# Predicted Contacts Between a Small Helical Binder and the Chaperone NapD

## The target and its site

The target was NapD, a small bacterial chaperone that recognises the signal peptide of the periplasmic nitrate reductase NapA. The binder was a 63-residue, three-helix miniprotein. All structures and outcomes here were computed, and no binding was measured. Each round compared a changed binder with the incumbent, the best design up to that point.

Target sequence: MSEELHIASMILHVLPAHLPNLTAWAEGQSDLEIRASSPEGKVVVVIEKPHQQDILSVIDDAEQQPGVLSCTLVYHEVMSPAEGDQELLHLAPGA

Starting binder sequence: MIDKELFDEALEIVEKHYKKNGKDFKVSKKTARKEIAAALALLASEDEEGRELFRILLDKLAQ

Co-folded model of the target and the binder:
């Protein structure tokens, strides 16, 4: 169905006691990666999804996890799947 | 708020890193954009820990 690839990053703020549960939730998501986390509960997540609605659903699901105080979208980019698979010699957008 | 010029510099550094070190590593556009997306989220957090992690990431990638 999708002719799109959505790349997004977001910041979650999580009560520290719930960091292990959030990590387990994230590991259950096939297209989601935790890229950084702190003991104070800041968690940086990157996702790739075929539809914008999938990004919105991830945000909603994350906000429902125990101890999650907020989930803030920071970066969102859309490209075709073929473009995403392109071998790069230069990373600049739109070049 | 991410400065566009800082974003472009980070992109260049990440590309250089994946091309890197006397070895031709091929990196897909989506892989590279995920690295940049993570770096931007760290910078956007606007706290001391996020800024330090971002500075360390840029320094490591510039080597």
């Amino acid at each position: 169905m999708s002719e799109e690839l959505h790349i997004a990053s977001m910041i979650l703020h999580v009560l520290p006691a719930h960091l292990p549960n959030l990590t387990a939730w994230a590991e259950g998501q096939s297209d989601l990666e935790i890229r950084a986390s702190s003991p104070e509960g800041k968690v940086v997540v990157v996702i790739e999804k075929p539809h914008q609605q999938d990004i919105l659903s991830v945000i909603d699901d994350a906000e429902q996890q125990p101890g999650v105080l907020s989930c803030t979208l920071v970066y969102h980019e859309v490209m075709s799947p073929a473009e995403g698979d392109q071998e790069l010699l230069h990373l600049a957008p739109g070049a | 708020m991410i400065d566009k010029e800082l974003f472009d510099e980070a992109l260049e550094i990440v590309e250089k890193h994946y091309k890197k070190n006397g070895k031709d590593f091929k990196v897909s556009k989506k892989t590279a954009r995920k690295e940049i997306a993570a770096a931007l989220a760290l910078l956007a957090s606007e706290d001391e820990e996020g800024r330090e992690l971002f500075r360390i990431l840029l320094d490591k990638l510039a080597q």

The site combined a β-sheet face with the chain's C-terminal end. The sheet offered greasy residues (Ile7, Ile11, Val44, Val46), the aromatic Tyr75, and charged residues including Arg35, Lys42, Glu48 and Glu77. Beside it lay an acidic stretch, Glu83 to Asp85, and then a tail containing Leu88, Leu89 and Leu91.

In the starting model, the binder's helix 2 crossed the sheet, with its Lys29, Lys30 and Arg33 paired to target acids. Helix 1 lay along the tail, the loop between these helices ran beside target residues 85 to 88, and the start of helix 3 sat near target Ser38 and Glu40.

## Helix 1 against the C-terminal tail

Round 1 tested p.Leu11Val. Under this swap, the interface with the target was predicted to become neither stronger nor weaker. Binder Leu11 had rested against target Leu91 and Pro93; the shorter Val11 came only marginally near Ala92. The lost greasy contact probably contributed little in this design. The incumbent stayed as it was.

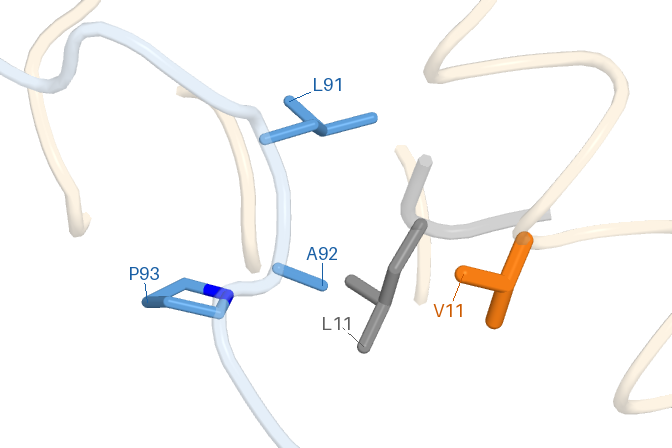
Close-up of p.Leu11Val with target Leu91, Ala92 and Pro93; the old side chain is gray, the new one orange and the target's residues blue. Dashes in these pictures mark polar contacts in a single prediction; the text follows the consensus of the predictions, so the two can differ.

## Helix 2 over Tyr75 and the sheet

Round 2 tested p.Leu40Lys. It seemed from the prediction that this swap, when placed in the incumbent, was inconsequential for binding. Leu40 had lain against target Tyr75, and Lys40 did the same. The long aliphatic part of lysine may have stood in for leucine here. The swap was not carried forward.

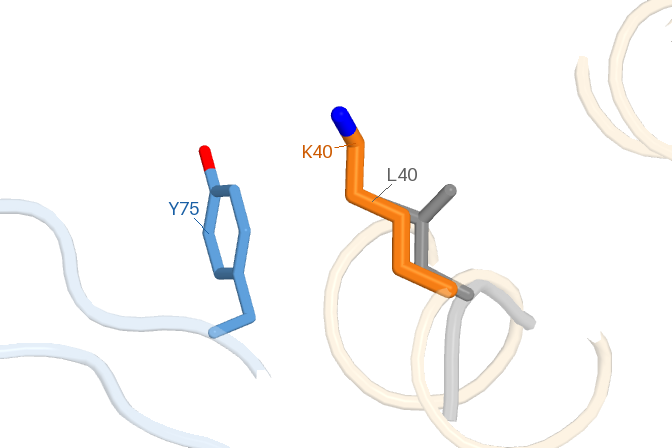
Close-up of p.Leu40Lys with target Tyr75.

Round 3 tested p.Lys34Ala, and the resulting binder was predicted to be as tight a binder of the target as the incumbent. Lys34 had touched target Ile7 and Val46 and formed salt bridges with Glu33 and Glu48. Ala34 gave these up, but the binder shifted, bringing Ala34 against Tyr75 and its backbone into a hydrogen bond with Ser9. Contacts from binder Phe7, Val14 and Lys26 were lost, while Thr31 reached Ile7 and Arg33 reached Tyr75. The new contacts may have offset the missing charge pairs. The incumbent was kept.

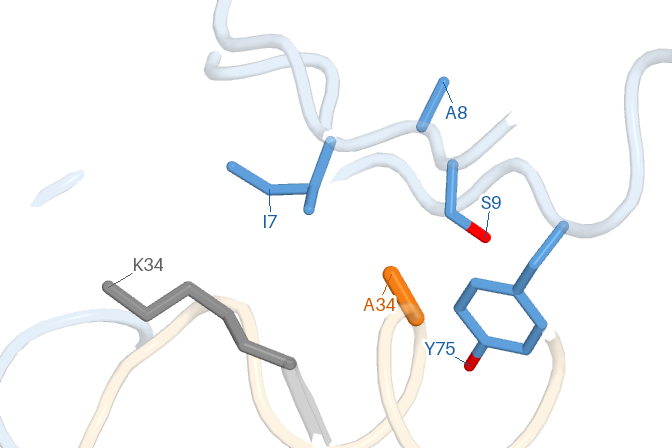
Close-up of p.Lys34Ala, with the old binder laid onto the new pose, showing target Ile7, Ala8, Ser9 and Tyr75.

Round 4 tested p.Leu40Ile, for which the predicted change in binding was none. Isoleucine kept the contact with target Tyr75. The two side chains are equally greasy and similar in size, which probably explains the match. The incumbent again remained.

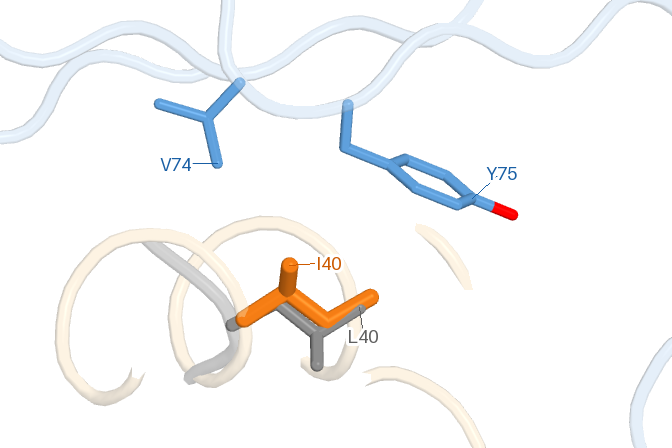
Close-up of p.Leu40Ile with target Val74 and Tyr75.

Round 5 tested p.Ala38Gly+Leu40Ile. Under this pair, the interface was predicted to be about as strong as before. Ala38 had rested against target Arg35; Gly38, with no side chain, was left at the margin of Ser9, Val44 and Val46. Ile40 still covered Tyr75. The small alanine contact was probably worth little. Neither swap was carried forward.

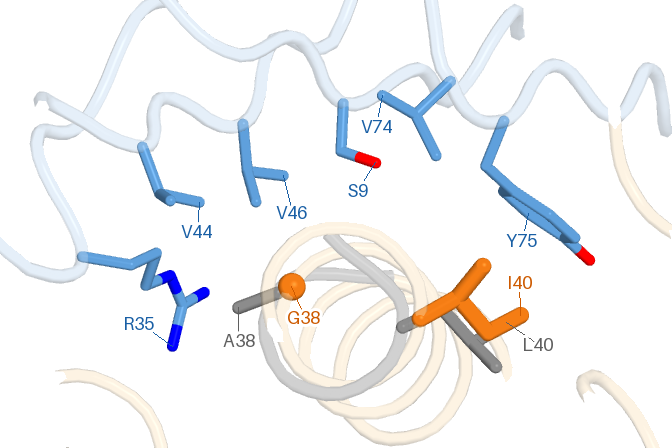
Close-up of p.Ala38Gly+Leu40Ile with target Ser9, Arg35, Val44, Val46, Val74 and Tyr75.

## The loop, helix 2 and the start of helix 3

Round 6 tested p.Val27Ala+Lys34Ser+Glu49Asp. It seemed that this trio, when placed in the incumbent, was strongly unfavorable to predicted binding. In the incumbent, Val27 shared a backbone hydrogen bond with target Leu88, Lys34 paired with Glu33 and Glu48, and Glu49 hydrogen-bonded to Ser38 despite the nearby like charge of Glu40. The model gave no dependable placement for the changed binder, so its new contacts cannot be read, nor the blame divided. The incumbent was retained.

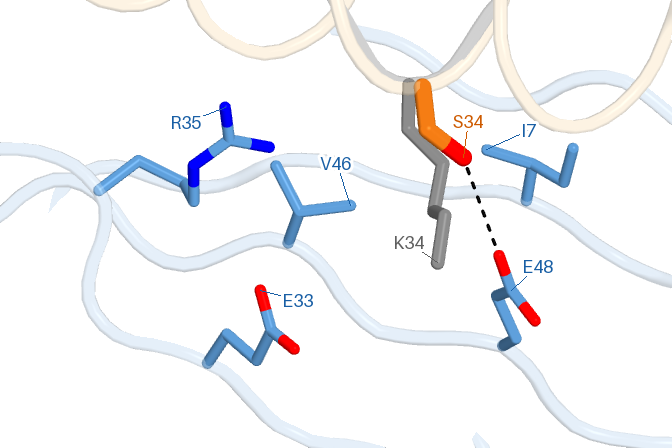
Close-up of p.Lys34Ser with target Ile7, Glu33, Arg35, Val46 and Glu48.

Round 7 tested p.Glu35Asp+Leu40Ile+Glu49Asp, and the resulting binder was predicted to be a tighter binder of the target than the incumbent. Asp35 kept the salt bridge with target Arg35, and Ile40 kept its place on Tyr75. Asp49 lost the contacts with Ser38 and stayed near the like-charged Glu40, while Val14 lost touch with Leu91. These contacts do not explain the gain. Since p.Leu40Ile alone had changed nothing, the benefit may lie in the acidic swaps or in the combination. All three swaps entered the new incumbent.

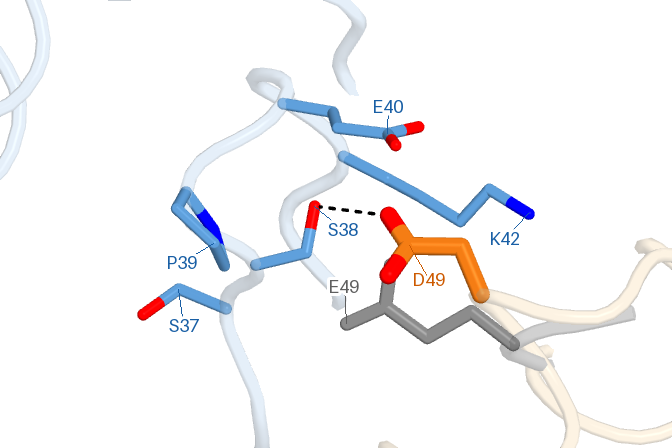
Close-up of p.Glu49Asp with target Ser37, Ser38, Pro39, Glu40 and Lys42.

## The loop beside Asp85 and Glu87

Round 8 tested p.Ser28Asp, for which the predicted change in binding was none. Ser28 had lain against target Asp85; Asp28 held that position but set two negative charges close together. Leu11 and Val14 of the binder meanwhile gained contact with target Leu91, which may have balanced the repulsion. The swap was left out of the incumbent.

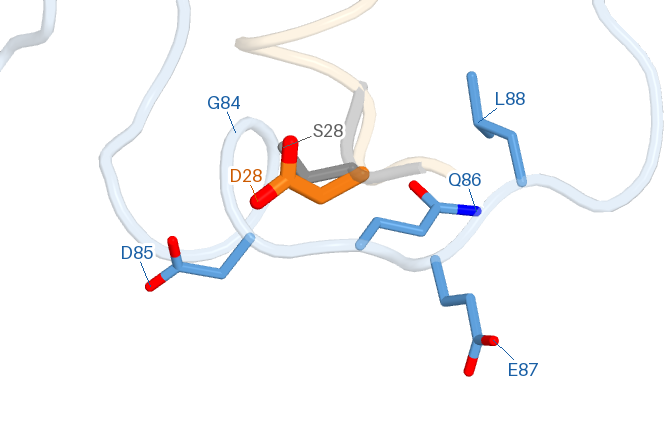
Close-up of p.Ser28Asp with target Gly84, Asp85, Gln86, Glu87 and Leu88.

Round 9 tested p.Lys26Val+Ala32Ser. Under this pair, the interface was predicted to become much weaker. Lys26 had rested against target Glu87, and Ala32 had sat at the edge of Leu88. The changed binder again had no dependable predicted placement, so the contacts offer no explanation and the two swaps cannot be separated. The incumbent stood.

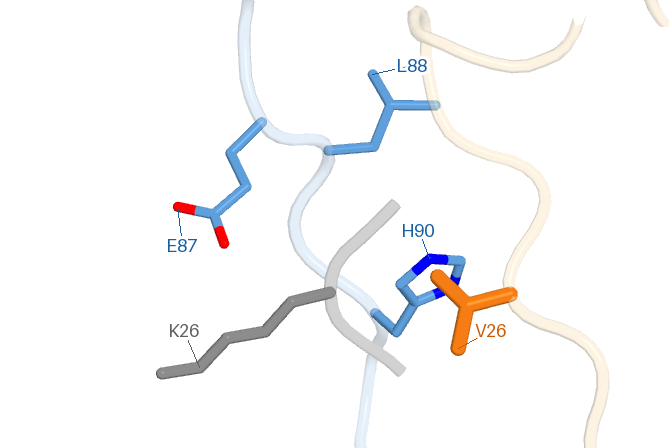
Close-up of p.Lys26Val, with the variant laid onto the earlier design's pose, showing target Glu87, Leu88 and His90.

Round 10 tested p.Lys26Val+Ser45Ile. It seemed that this pair, when placed in the incumbent, was favorable to predicted binding. Val26 kept the contact with target Glu87 and added Leu89. Ile45 gave up the hydrogen bond that Ser45 had made to Lys42, but still lay against that residue and also reached Ile11. Leu11 and Val14 regained Leu91, while Ser28 lost Asp85. Added greasy contact probably helped, though the pair does not show which swap mattered more. Both were carried forward.

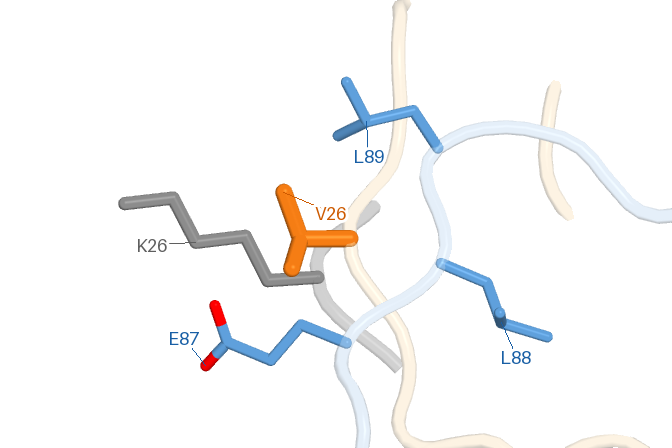
Close-up of p.Lys26Val with target Glu87, Leu88 and Leu89.

## Helix 2 beside Arg35 and Tyr75

Round 11 tested p.Ala38Thr, and the resulting binder was predicted to be a tighter binder of the target than the incumbent. Ala38 had only lain against target Arg35; Thr38 kept that contact and added a hydrogen bond. The backbone of binder Lys34 also gained a hydrogen bond to Arg35, while Asp49 lost Ser38 and Ile56 lost Ala36. A small side chain with a polar group probably suited the arginine better than alanine did. Thr38 joined the incumbent.

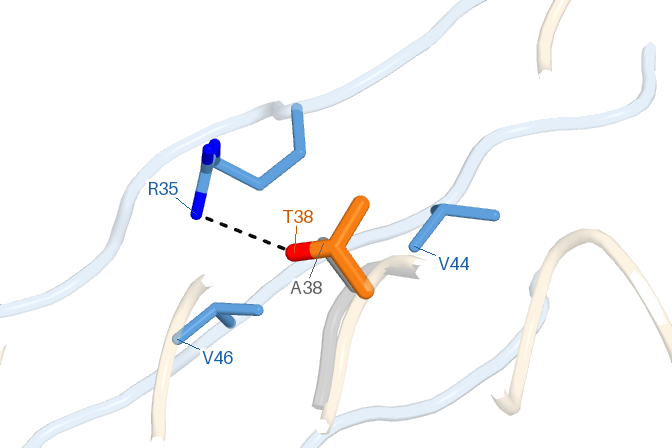
Close-up of p.Ala38Thr with target Arg35, Val44 and Val46.

Round 12 tested p.Ala32Ser+Asp35Asn, for which the predicted change in binding was a large decrease. Asn35 replaced the salt bridge to target Arg35 with an uncharged hydrogen bond. Ser32 held no lasting contact, where Ala32 had been at the edge of Leu88 and Leu91. On helix 1, Leu11 lost Leu91, and Glu15 lost both His90 and its hydrogen bond to the backbone of Leu91. Losing the charge pair may have contributed, but the swaps were not tested apart. The incumbent was unchanged.

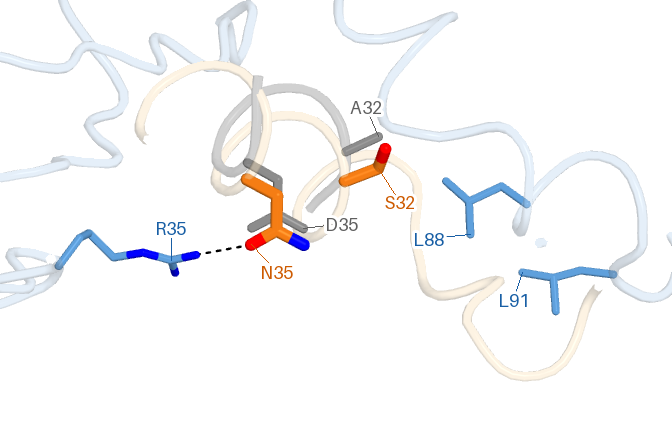
Close-up of p.Ala32Ser+Asp35Asn with target Arg35, Leu88 and Leu91.

Round 13 tested p.Ile40Lys. Under this swap, the interface was predicted to become much weaker. Lys40 still lay against target Tyr75, and Arg33 gained a hydrogen bond to the same tyrosine, but Leu11 and Glu15 lost their tail contacts. Lysine had been harmless here in the starting design, so its charge alone is not a sufficient reason; the cost seems to depend on the surrounding sequence. Ile40 was kept.

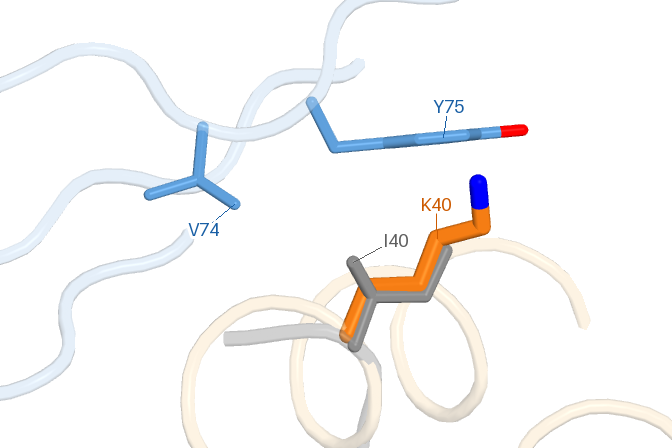
Close-up of p.Ile40Lys with target Val74 and Tyr75.

Round 14 tested p.Lys34Ala+Ile36Glu+Ile40Lys. It seemed that this trio, when placed in the incumbent, was strongly unfavorable to predicted binding. Ala34 kept the backbone hydrogen bond to target Arg35 but lost Ile7, Val46 and the salt bridge with Glu48. Position 36 moved from the fringe of Leu91 to that of Tyr75, and Lys40 stayed on Tyr75. Phe7, Tyr18 and Phe25 each lost a contact, though the backbone of Phe25 gained a hydrogen bond with that of His90. Lost greasy contact probably contributed, with p.Ile40Lys already costly alone. None of the trio was adopted.

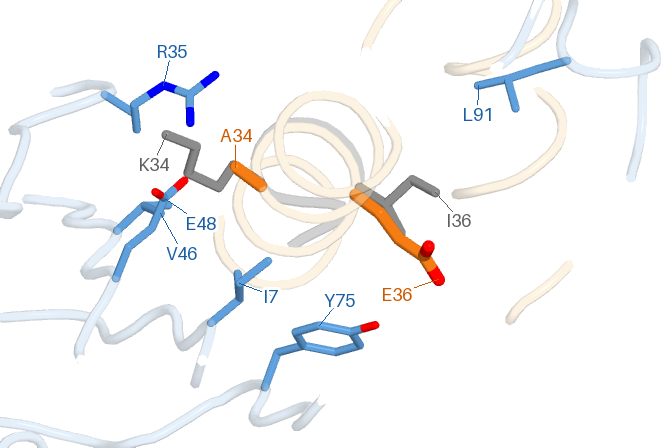
Close-up of p.Lys34Ala+Ile36Glu with target Ile7, Arg35, Val46, Glu48, Tyr75 and Leu91.

## The loop and helix 2 near the acidic stretch

Round 15 tested p.Ser28Asp+Ile36Glu, and the resulting binder was predicted to be a far looser binder of the target than the incumbent. Asp28 settled against target Asp85, a like charge, where Ser28 had been only loosely placed. Glu36 had no lasting contact, and the tail contacts of Leu11 and Glu15 disappeared. Extra negative charge beside an acidic stretch may have hurt, but the pair leaves each share open. The incumbent was retained.

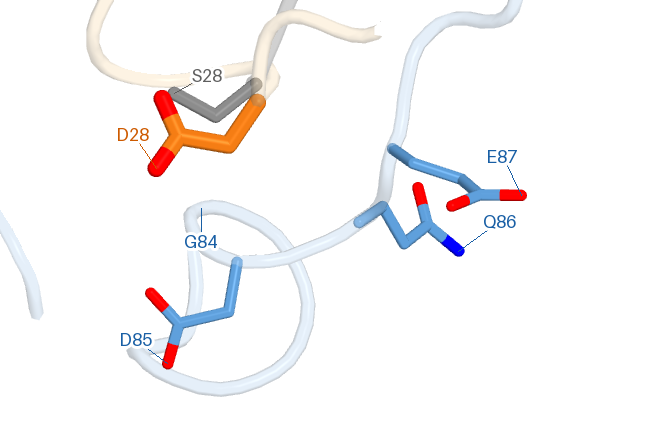
Close-up of p.Ser28Asp with target Gly84, Asp85, Gln86 and Glu87.

Round 16 tested p.Ser28Asp alone, for which the predicted change in binding was a large decrease. Asp28 again lay beside target Asp85. Glu15 lost its contacts with His90 and the Leu91 backbone, and Phe25 lost Leu91. The same charge clash had been tolerated in round 8, when tail contacts were gained, so repulsion probably mattered most where those contacts were lost. Ser28 stayed.

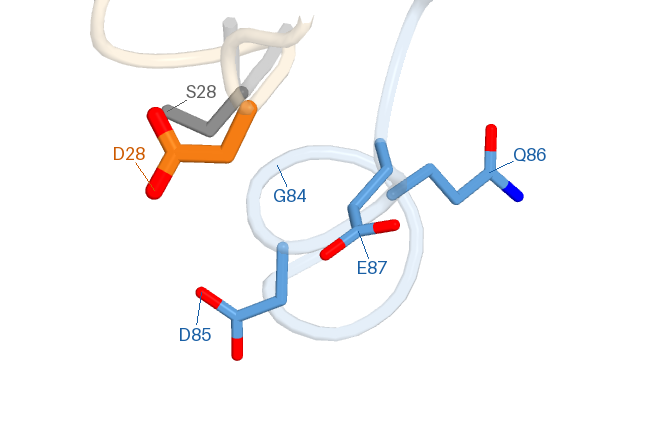
Close-up of p.Ser28Asp with target Gly84, Asp85, Gln86 and Glu87.

## The best design

The best design was the one reached in round 11. It carried p.Lys26Val+Glu35Asp+Ala38Thr+Leu40Ile+Ser45Ile+Glu49Asp relative to the start, and its predicted binding was far stronger.

Final binder sequence: MIDKELFDEALEIVEKHYKKNGKDFVVSKKTARKDIATAIALLAIEDEDGRELFRILLDKLAQ

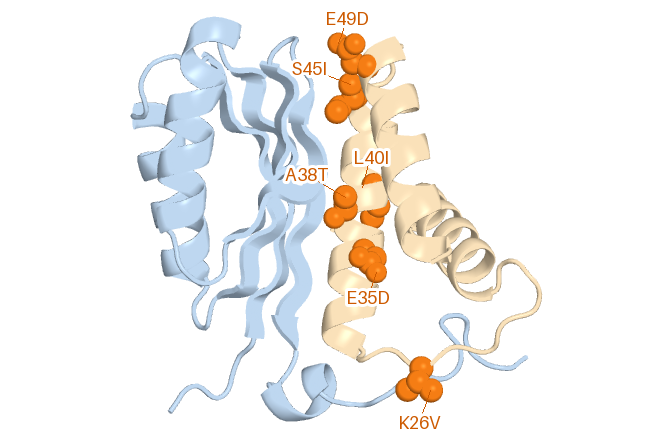
The whole final complex, with the target pale blue, the binder pale orange, and the side chains that differ from the start shown as orange spheres.

## What this target wants from a binder

The predictions favored a helix that matched the sheet's mix of greasy and charged residues. Beside target Arg35, they favored an acid at binder position 35 and threonine at 38, the latter supported by a swap tested alone. Over Tyr75, leucine and isoleucine at position 40 were interchangeable at the start, while lysine became costly in the later design. Valine at 26 and isoleucine at 45 were favored as a pair, reaching Leu89 and Ile11.

Basic residues at positions 29, 30 and 33 faced target acids throughout. They were never varied, so their importance is only inferred. Lys34 looked dispensable at first, and its later loss was tested only alongside other swaps. The effect of aspartate at 49 also remained unresolved.

Along the tail, Leu11, Glu15 and Phe25 deserve protection: several much weaker predictions coincided with lost contacts there, although p.Leu11Val was harmless at the start. The predictions advised against aspartate at 28 in the final design. They also gave reason for caution with serine at 32 and glutamate at 36, which appeared only in combinations that fared far worse. Because the same swap could be harmless in one design and costly in another, the predictions favor retesting each position whenever its surroundings change.